# Mutations in a nanobody directed at a DUF427 protein

The target was a DUF427 domain-containing protein.

Target sequence: MTAQCLDKDIKISPIKGRAHVLFDGAEIASSTKAMQLDEPGSPLRIYFPREDIQPSILEETETRTHCPYKGEAWYCTIKTLTATGTDQVWYYPDPCPLVEPIRDMLAFWGDRIEVRLSEV

Starting nanobody, numbered sequentially along the chain: QVQLQESGGGLVQAGGSLRLSCAASGNTSIIDYMGWYRQAPGKERELVASIIRDGYTYYADSVKGRFTISRDNAKNTVYLQMNSLKPEDTAVYYCAAGKRPNPDAYYNVNKGYAYWGQGTQVTVSS

Structure prediction before any mutation:
Amino acid sequence: MTAQCLDKDIKISPIKGRAHVLFDGAEIASSTKAMQLDEPGSPLRIYFPREDIQPSILEETETRTHCPYKGEAWYCTIKTLTATGTDQVWYYPDPCPLVEPIRDMLAFWGDRIEVRLSEV
Amino acid sequence: QVQLQESGGGLVQAGGSLRLSCAASGNTSIIDYMGWYRQAPGKERELVASIIRDGYTYYADSVKGRFTISRDNAKNTVYLQMNSLKPEDTAVYYCAAGKRPNPDAYYNVNKGYAYWGQGTQVTVSS
């Protein structure tokens, strides 16, 4: 354990309805089990269960980052037939206790990424 | 395009001090973190210290309490004050800058997405 976990007023709750991820205009994820993470000073982030993403488009990378409230993030590149989204997906395989509910769940951000919420 | 220029390296006796500077130029509006890495001969490049735009800092355990990173955002310049230097601090020190791959991260653990300087040699004699 090389990273410290600090406290912050982070709130994690299930989404209402369905969350979607579009990459380069195409839907690559859809979930009714996603979690929304509300971190003070940051935009709302949606975390998707791995089973709700097409696994064939994700390639693990060696990129690692750290957040003192969440832990060490691991990254995937999105690679479709038409486009590549380098390191646009991250997850926490060993998260800080504060954010245990998002363990191994995937977040998406970057160019050509759109995350949408829709009601049932 | 971002260009980084390091300065301040040199030869110093153990227990001494050096201050490294790194100035960024070019499209500096895309920089949201800056930091220092080092590479000793035959070893992998390792993160020494980093600072993000809002002032949060990180230090490797091997330098904590001895090195201080600071940033002048108006000048897009980062400084590394190195005190109580040891022979094991001997390395080429590289400035890095860029965007984090995710905006919720506080520092890069490795070298992804960073622009790099040419490096400056720090040699600590016993």
């Amino acid at each position: 354990m090389t990273a410290q976990c600090l406290d912050k007023d982070i709130k994690i709750s299930p989404i209402k309805g369905r969350a979607h991820v579009l990459f380069d205009g195409a839907e690559i994820a859809s979930s009714t089990k996603a979690m929304q993470l509300d971190e003070p000073g940051s935009p709302l982030r949606i975390y998707f269960p791995r089973e709700d993403i097409q696994p064939s488009i994700l390639e693990e990378t060696e990129t690692r980052t750290h957040c003192p409230y969440k832990g060490e993030a691991w990254y995937c590149t999105i690679k479709t037939l038409t486009a590549t989204g380098t390191d646009q997906v991250w997850y926490y395989p060993d998260p800080c206790p504060l954010v245990e509910p998002i363990r191994d769940m995937l977040a998406f951000w970057g160019d050509r990424i759109e995350v949408r919420l829709s009601e049932v | 395009q971002v260009q980084l220029q390091e300065s301040g390296g040199g030869l110093v006796q153990a227990g001494g001090s050096l201050r490294l500077s790194c100035a960024a130029s070019g499209n500096t509006s895309i920089i949201d973190y800056m930091g220092w890495y080092r590479q000793a001969p035959g070893k992998e490049r390792e993160l020494v210290a980093s600072i993000i735009r809002d002032g949060y800092t990180y230090y490797a355990d091997s330098v904590k309490g001895r090195f201080t990173i600071s940033r002048d955002n108006a000048k897009n310049t980062v400084y590394l004050q190195m005190n109580s230097l040891k022979p094991e601090d001997t390395a080429v020190y590289y400035c890095a800058a860029g965007k984090r791959p995710n905006p919720d991260a506080y520092y890069n653990v490795n070298k992804g997405y960073a622009y790099w300087g040419q490096g400056t040699q720090v040699t600590v004699s016993s």

All structures, and all effects of mutations on binding, were computed rather than measured.

## 1. Pro103 to Ala and Tyr107 to Phe

The variant with Pro103 to Ala and Tyr107 to Phe had lower predicted affinity than the starting design, which remained the baseline. In the binder's CDR3 loop, Pro103 had rested against target Trp109, while Tyr107 had contacted target His66 and shared a backbone hydrogen bond with it. The variant could not be placed reliably on the target, so the cause of the loss was unresolved.

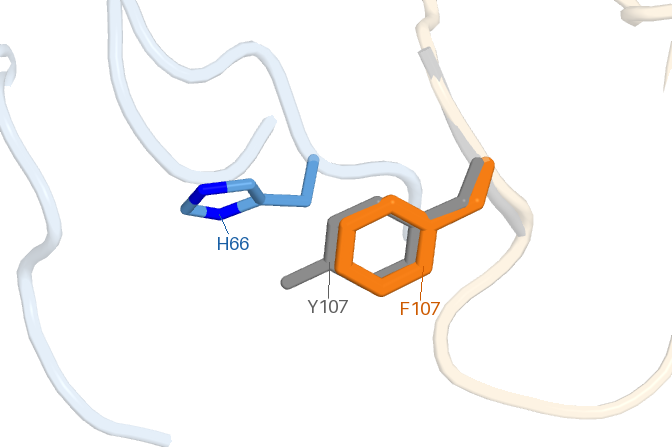
Tyr107 to Phe beside target His66, with the old side chain gray, the new one orange and the target blue. Only one of the repeated predictions is pictured each time, with dashes for its possible hydrogen bonds; the description keeps to bonds found in a majority of the models.

## 2. Tyr56 to Phe and Tyr107 to Trp

Mutating Tyr56 to Phe and Tyr107 to Trp left predicted affinity about the same, and the baseline was kept. In CDR2, Tyr56 had lain against target Pro68, whereas Phe56 only grazed target Pro68 and Tyr69. Trp107 preserved both the packing and the backbone hydrogen bond with target His66, suggesting room for a larger aromatic ring.

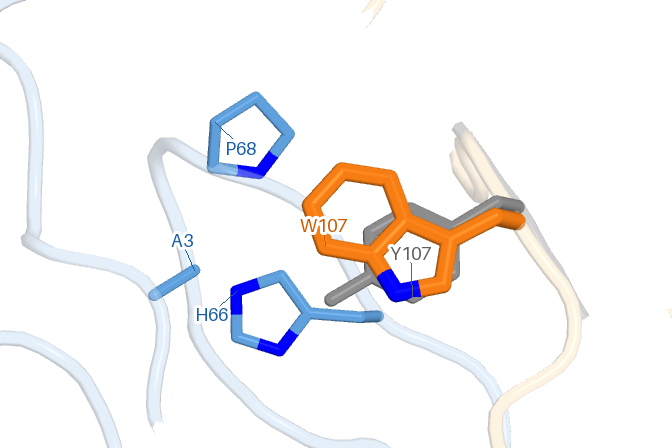
Tyr107 to Trp, with target Ala3, His66 and Pro68.

## 3. Ala105 to Gln and Tyr113 to Arg

Once Ala105 to Gln and Tyr113 to Arg were made, the binder was predicted to grip more loosely than the baseline. In CDR3, Ala105 had touched target Thr65, and Tyr113 had packed against and hydrogen-bonded to target Asp87. Arginine could in principle pair with that aspartate, but no dependable model of the complex emerged to show this or explain the decline.

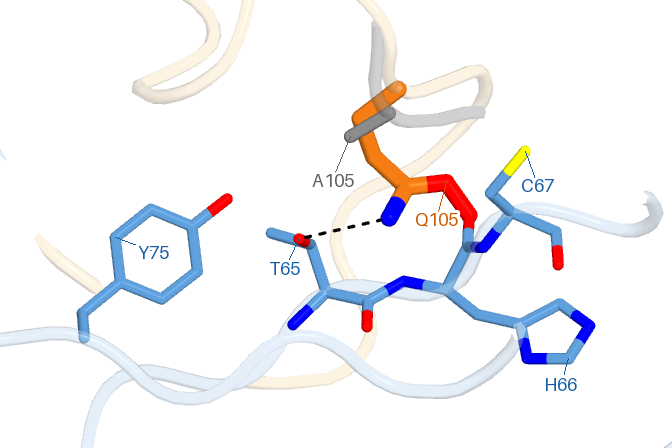
Ala105 to Gln, with target Thr65, His66, Cys67 and Tyr75.

## 4. Pro101 to Gln and Tyr113 to Ser

With Pro101 to Gln and Tyr113 to Ser, predicted affinity fell. Pro101, in CDR3, had sat against target Thr65 and Tyr75. Glutamine may have loosened the loop, and serine may have been too short to reach target Asp87, but the variant's binding geometry was too uncertain to confirm either idea.

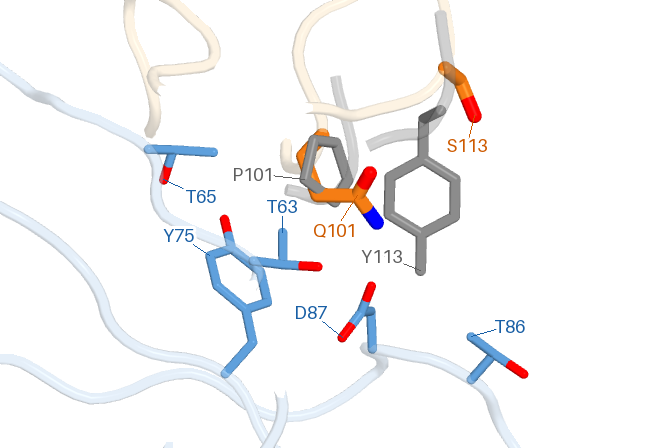
Pro101 to Gln and Tyr113 to Ser, with target Thr63, Thr65, Tyr75, Thr86 and Asp87.

## 5. Asp104 to Asn and Tyr107 to Leu

For the variant with Asp104 to Asn and Tyr107 to Leu, computed affinity was lower than the baseline's. Asp104, in CDR3, had formed a salt bridge with target Arg45, which neutral asparagine cannot reproduce, and leucine removed the aromatic ring beside target His66. Either loss could have mattered; no reliable bound structure was obtained.

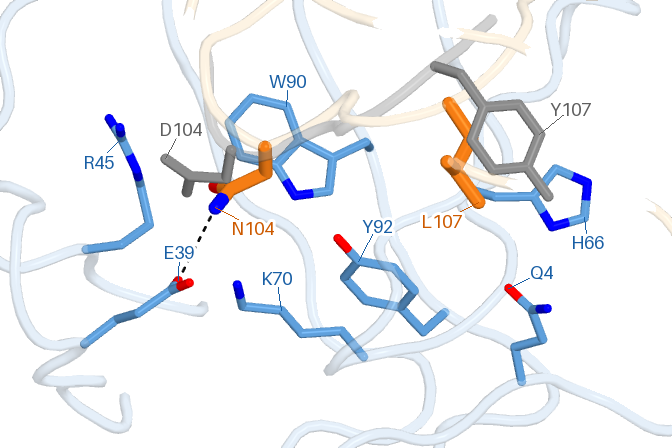
Asp104 to Asn and Tyr107 to Leu, with target residues including Glu39, Arg45, His66 and Lys70.

## 6. Tyr56 to Thr and Asn102 to Asp

Mutating Tyr56 to Thr and Asn102 to Asp greatly weakened predicted affinity. Tyr56 had contacted target Pro68, while Asn102, in CDR3, had hydrogen-bonded to target Tyr75 and nestled against that ring and target Trp90. A negative charge may be costly in such aromatic surroundings, although the variant gave no trustworthy complex in which to check this.

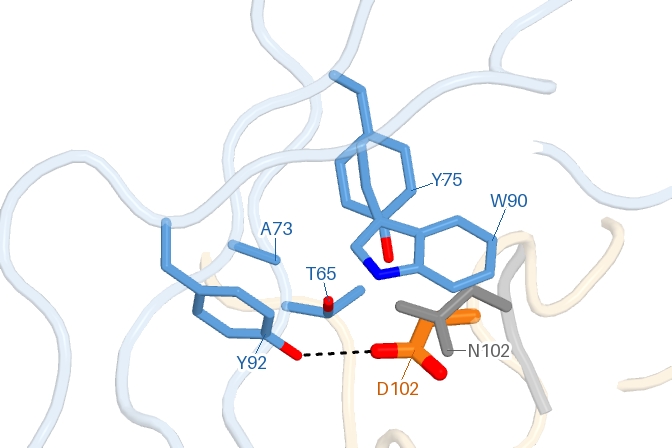
Asn102 to Asp, with target Thr65, Ala73, Tyr75, Trp90 and Tyr92.

## 7. Lys111 to Ser and Gly112 to Pro

After Lys111 to Ser and Gly112 to Pro, the binder was predicted to hold the target more tightly, and it became the baseline. Neither original CDR3 residue had made a persistent target contact, nor did Ser111. Pro112, however, packed against target Thr63, and binder Asn102 gained contact with target Trp109. Replacing flexible glycine with proline may have both stiffened the loop and added contact surface, though its effect was not separated from that of Ser111.

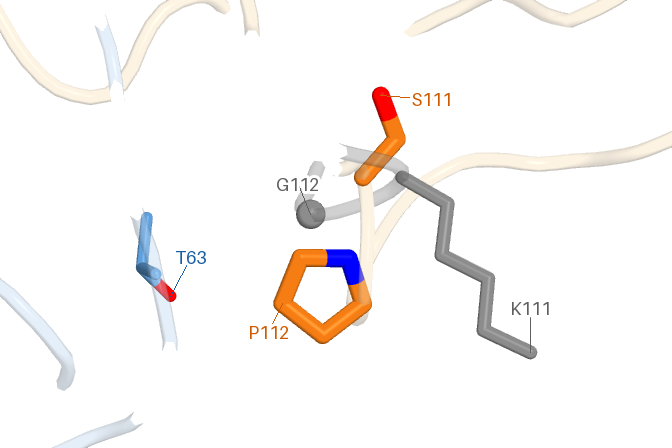
Gly112 to Pro and Lys111 to Ser, with target Thr63.

## 8. Tyr56 to Leu and Asn102 to Asp

With Tyr56 to Leu and Asn102 to Asp, predicted affinity fell sharply. In the baseline, Tyr56 met target Pro68, and Asn102 hydrogen-bonded to target Tyr75 beside target Trp90 and Trp109. The variant's position on the target was again uncertain. Two large losses now shared Asp102, pointing to a need for the neutral amide, but both variants also lacked an aromatic residue at binder position 56.

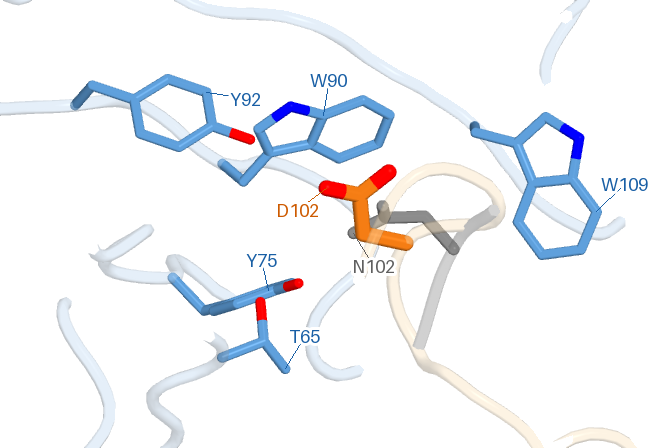
Asn102 to Asp, with target Thr65, Tyr75, Trp90, Tyr92 and Trp109.

## 9. Asn108 to Leu and Val109 to Leu

The variant with Asn108 to Leu and Val109 to Leu, both in CDR3, had lower modelled affinity than the baseline. Leu108, like asparagine, only brushed target Arg64 and Thr65. Leu109 kept the backbone hydrogen bond to target Arg64 and extended its packing to target His66 and Glu72. Binder Asn110 gained packing against target Arg64, while binder Tyr56 lost its contact with target Pro68. These mostly added contacts did not explain the decline.

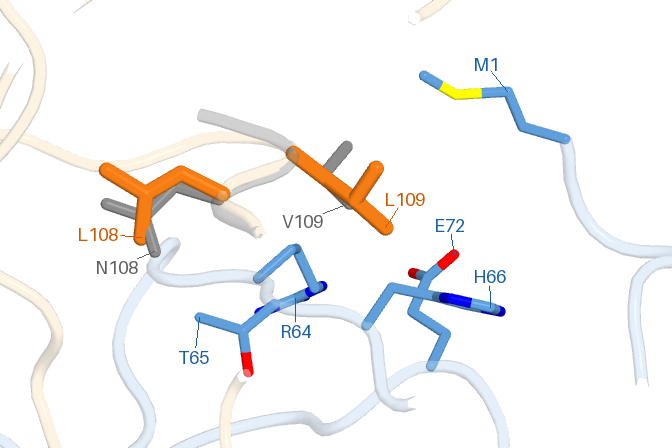
Val109 to Leu and Asn108 to Leu, with target Met1, Arg64, Thr65, His66 and Glu72.

## 10. Ile52 to Leu and Asn110 to Tyr

Mutating Ile52 to Leu and Asn110 to Tyr improved predicted affinity, and both mutations were carried forward. Position 52, in CDR2, had no lasting target contact before or after. In CDR3, Tyr110 traded asparagine's hydrogen bond to the backbone of target Glu62 for packing against that residue, and kept its backbone bond to target Arg64. The broad ring plausibly helped, although an indirect effect of Leu52 remained possible. Binder Tyr56 no longer packed against target Pro68, suggesting that this contact was dispensable.

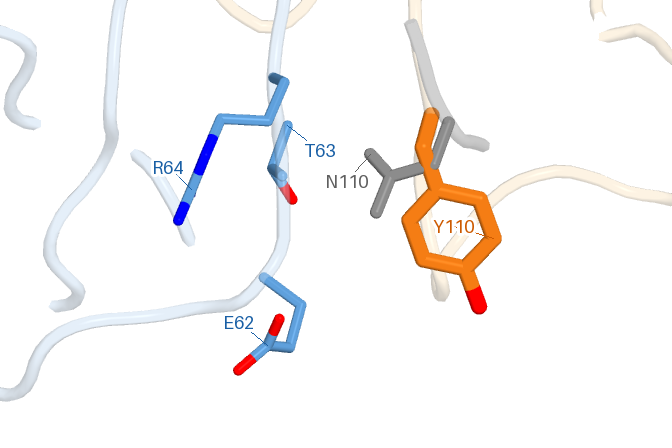
Asn110 to Tyr, with target Glu62, Thr63 and Arg64.

## 11. Tyr110 to Trp and Tyr113 to Trp

Once Tyr110 to Trp and Tyr113 to Trp were introduced, the expected grip was looser than the baseline's. Trp110 retained the contacts with target Glu62 and Arg64. Tyr113 had lain against target Thr86 and Asp87; Trp113 kept the first contact and replaced the second with a hydrogen bond. The bulkier rings may have fitted less well, but the contacts offered no clear cause.

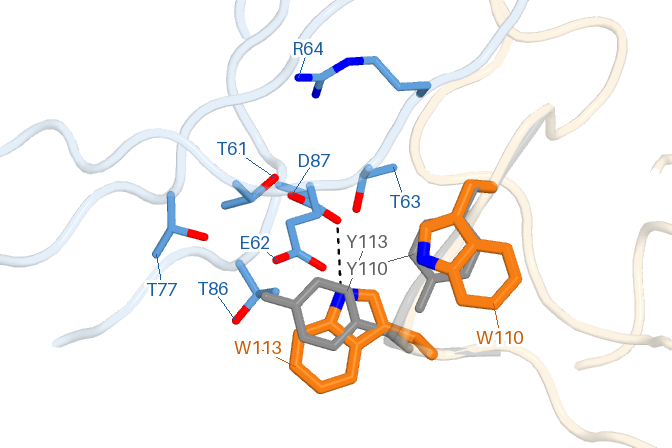
Tyr113 to Trp and Tyr110 to Trp, with target residues including Glu62, Arg64, Thr86 and Asp87.

## 12. Tyr110 to Asn and Pro112 to Leu

With Tyr110 to Asn and Pro112 to Leu, computed affinity dropped. Asn110 hydrogen-bonded to the backbone of target Glu62 and Arg64 but gave up the ring's packing, and position 112 shifted its contact from target Thr63 to Glu62. The result was consistent with a benefit from the aromatic ring, the rigid proline or both.

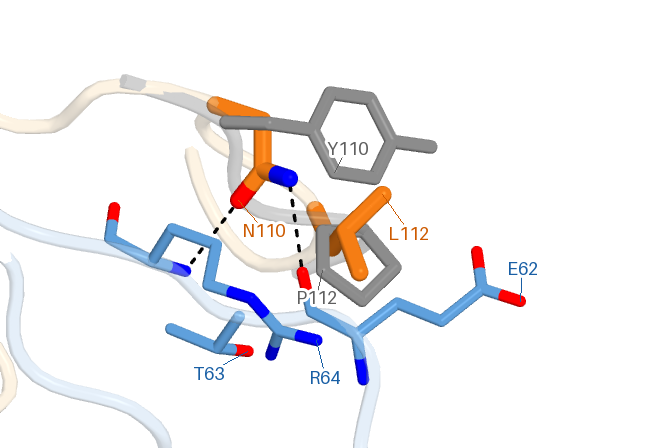
Tyr110 to Asn and Pro112 to Leu, with target Glu62, Thr63 and Arg64.

## 13. Asn108 to Val and Tyr110 to Phe

The variant with Asn108 to Val and Tyr110 to Phe had far higher predicted affinity and became the baseline. Val108 settled against target Thr65, which asparagine had only skimmed. Phe110 kept tyrosine's contacts with target Glu62 and Arg64, so the hydroxyl appeared unnecessary, and binder Pro112 gained contact with target Glu62. Valine's short, branched side chain favors an extended backbone and may have suited this target strand better than leucine had, but neither mutation was tested alone.

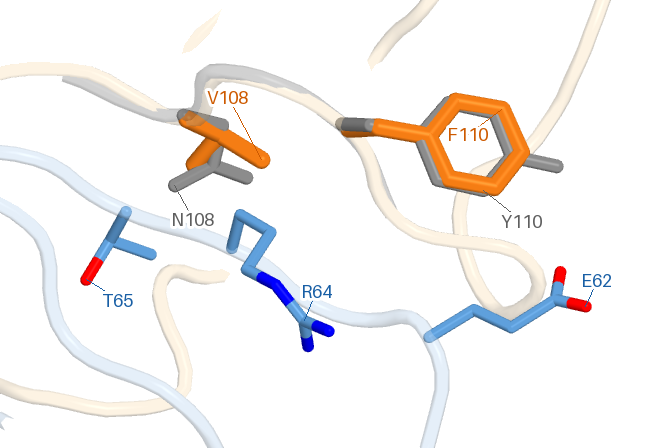
Tyr110 to Phe and Asn108 to Val, with target Glu62, Arg64 and Thr65.

## 14. Pro103 to Asp and Phe110 to His

Mutating Pro103 to Asp and Phe110 to His weakened predicted affinity. Pro103 had contacted target Trp90 and Trp109; Asp103 kept only the latter and formed a salt bridge with target Arg45. Binder Asp104 gained another with target Lys70, and His110 retained the contacts with target Glu62 and Arg64. The new charge pairs apparently did not offset the loss of nonpolar surface at one or both positions.

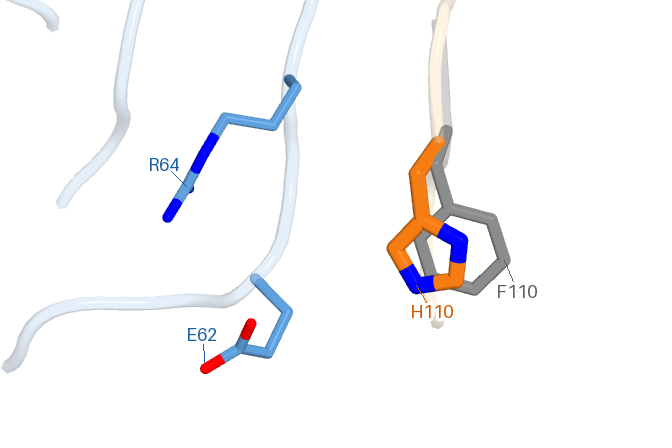
Phe110 to His, with target Glu62 and Arg64.

## 15. Pro101 to Ile and Val108 to Glu

After Pro101 to Ile and Val108 to Glu, the binder was predicted to grip far more loosely than the baseline. Ile101 kept proline's contacts with target Thr65 and Tyr75 and added target Thr63, while Glu108 still met target Thr65. The contacts therefore did not account for the loss. Reduced loop rigidity or the cost of partly burying a charge may have contributed.

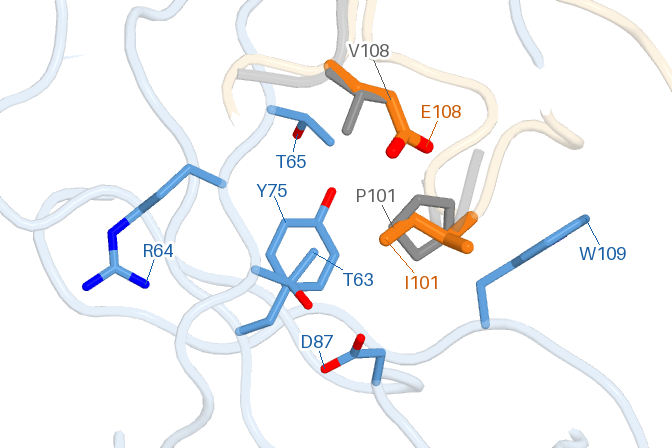
Pro101 to Ile and Val108 to Glu, with target residues including Thr63, Arg64, Thr65 and Tyr75.

## 16. Ala105 to Tyr and Ser111 to Tyr

With Ala105 to Tyr and Ser111 to Tyr, predicted affinity fell steeply. Tyr111 packed against target Thr63, which serine had scarcely reached. Tyr105 contacted target Thr65 as alanine had, but binder Val108 lost its hold on that residue. This suggested crowding by the larger side chain, in line with the decline when Gln105 was present in trial 3, although both variants carried a second mutation.

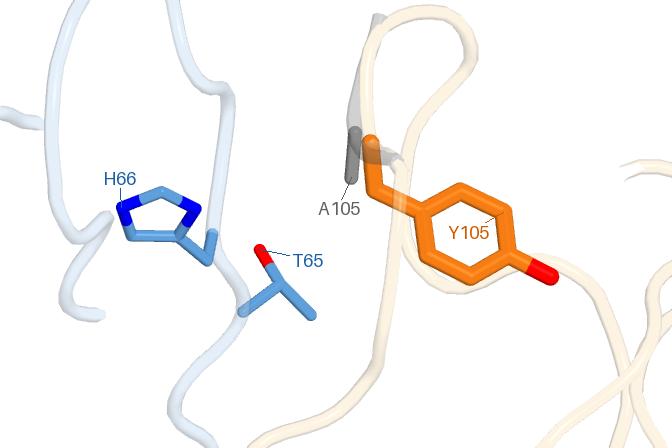
Ala105 to Tyr, with target Thr65 and His66.

## Final design and target preferences

The best design came from trial 13 and combined Ile52 to Leu, Asn108 to Val, Asn110 to Phe, Lys111 to Ser and Gly112 to Pro. Its predicted affinity was far above that of the starting nanobody, and its interface was modelled with confidence.

Final sequence: QVQLQESGGGLVQAGGSLRLSCAASGNTSIIDYMGWYRQAPGKERELVASILRDGYTYYADSVKGRFTISRDNAKNTVYLQMNSLKPEDTAVYYCAAGKRPNPDAYYVVFSPYAYWGQGTQVTVSS

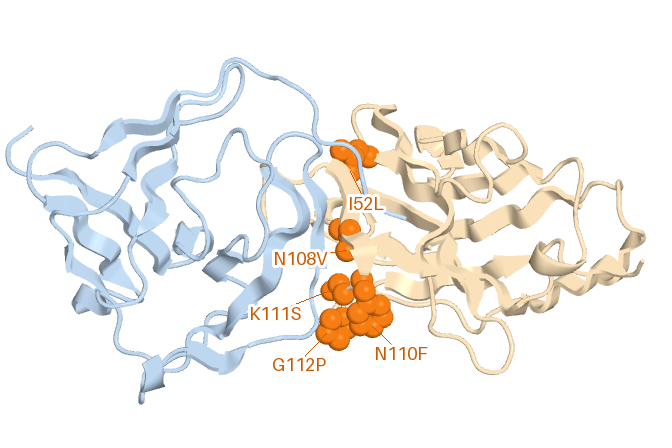
The final complex, with the target pale blue, the binder pale orange and side chains that differ from the start as orange spheres.

The predictions favored an interface carried by CDR3, with backbone hydrogen bonds from binder Tyr106 and Tyr107 to target His66, and from binder Val109 and Phe110 to target Arg64. Around target Thr65, they favored compact nonpolar side chains: binder Ala105, Val108 and Val109. They also favored phenylalanine at binder position 110 and proline at 112, beside target Glu62 and Thr63, and tyrosine at 113 against target Thr86 and Asp87. Binder position 107 accepted tyrosine or tryptophan.

Against target Tyr75, Trp90 and Trp109, the preferred binder segment remained the neutral Pro101, Asn102 and Pro103, followed by acidic Asp104 opposite target Arg45. The predictions disfavored negative charge at binder positions 102, 103 and 108, bulk at 105, and replacement of the interface prolines. Because mutations were always tested in pairs, these preferences for individual positions remained inferences.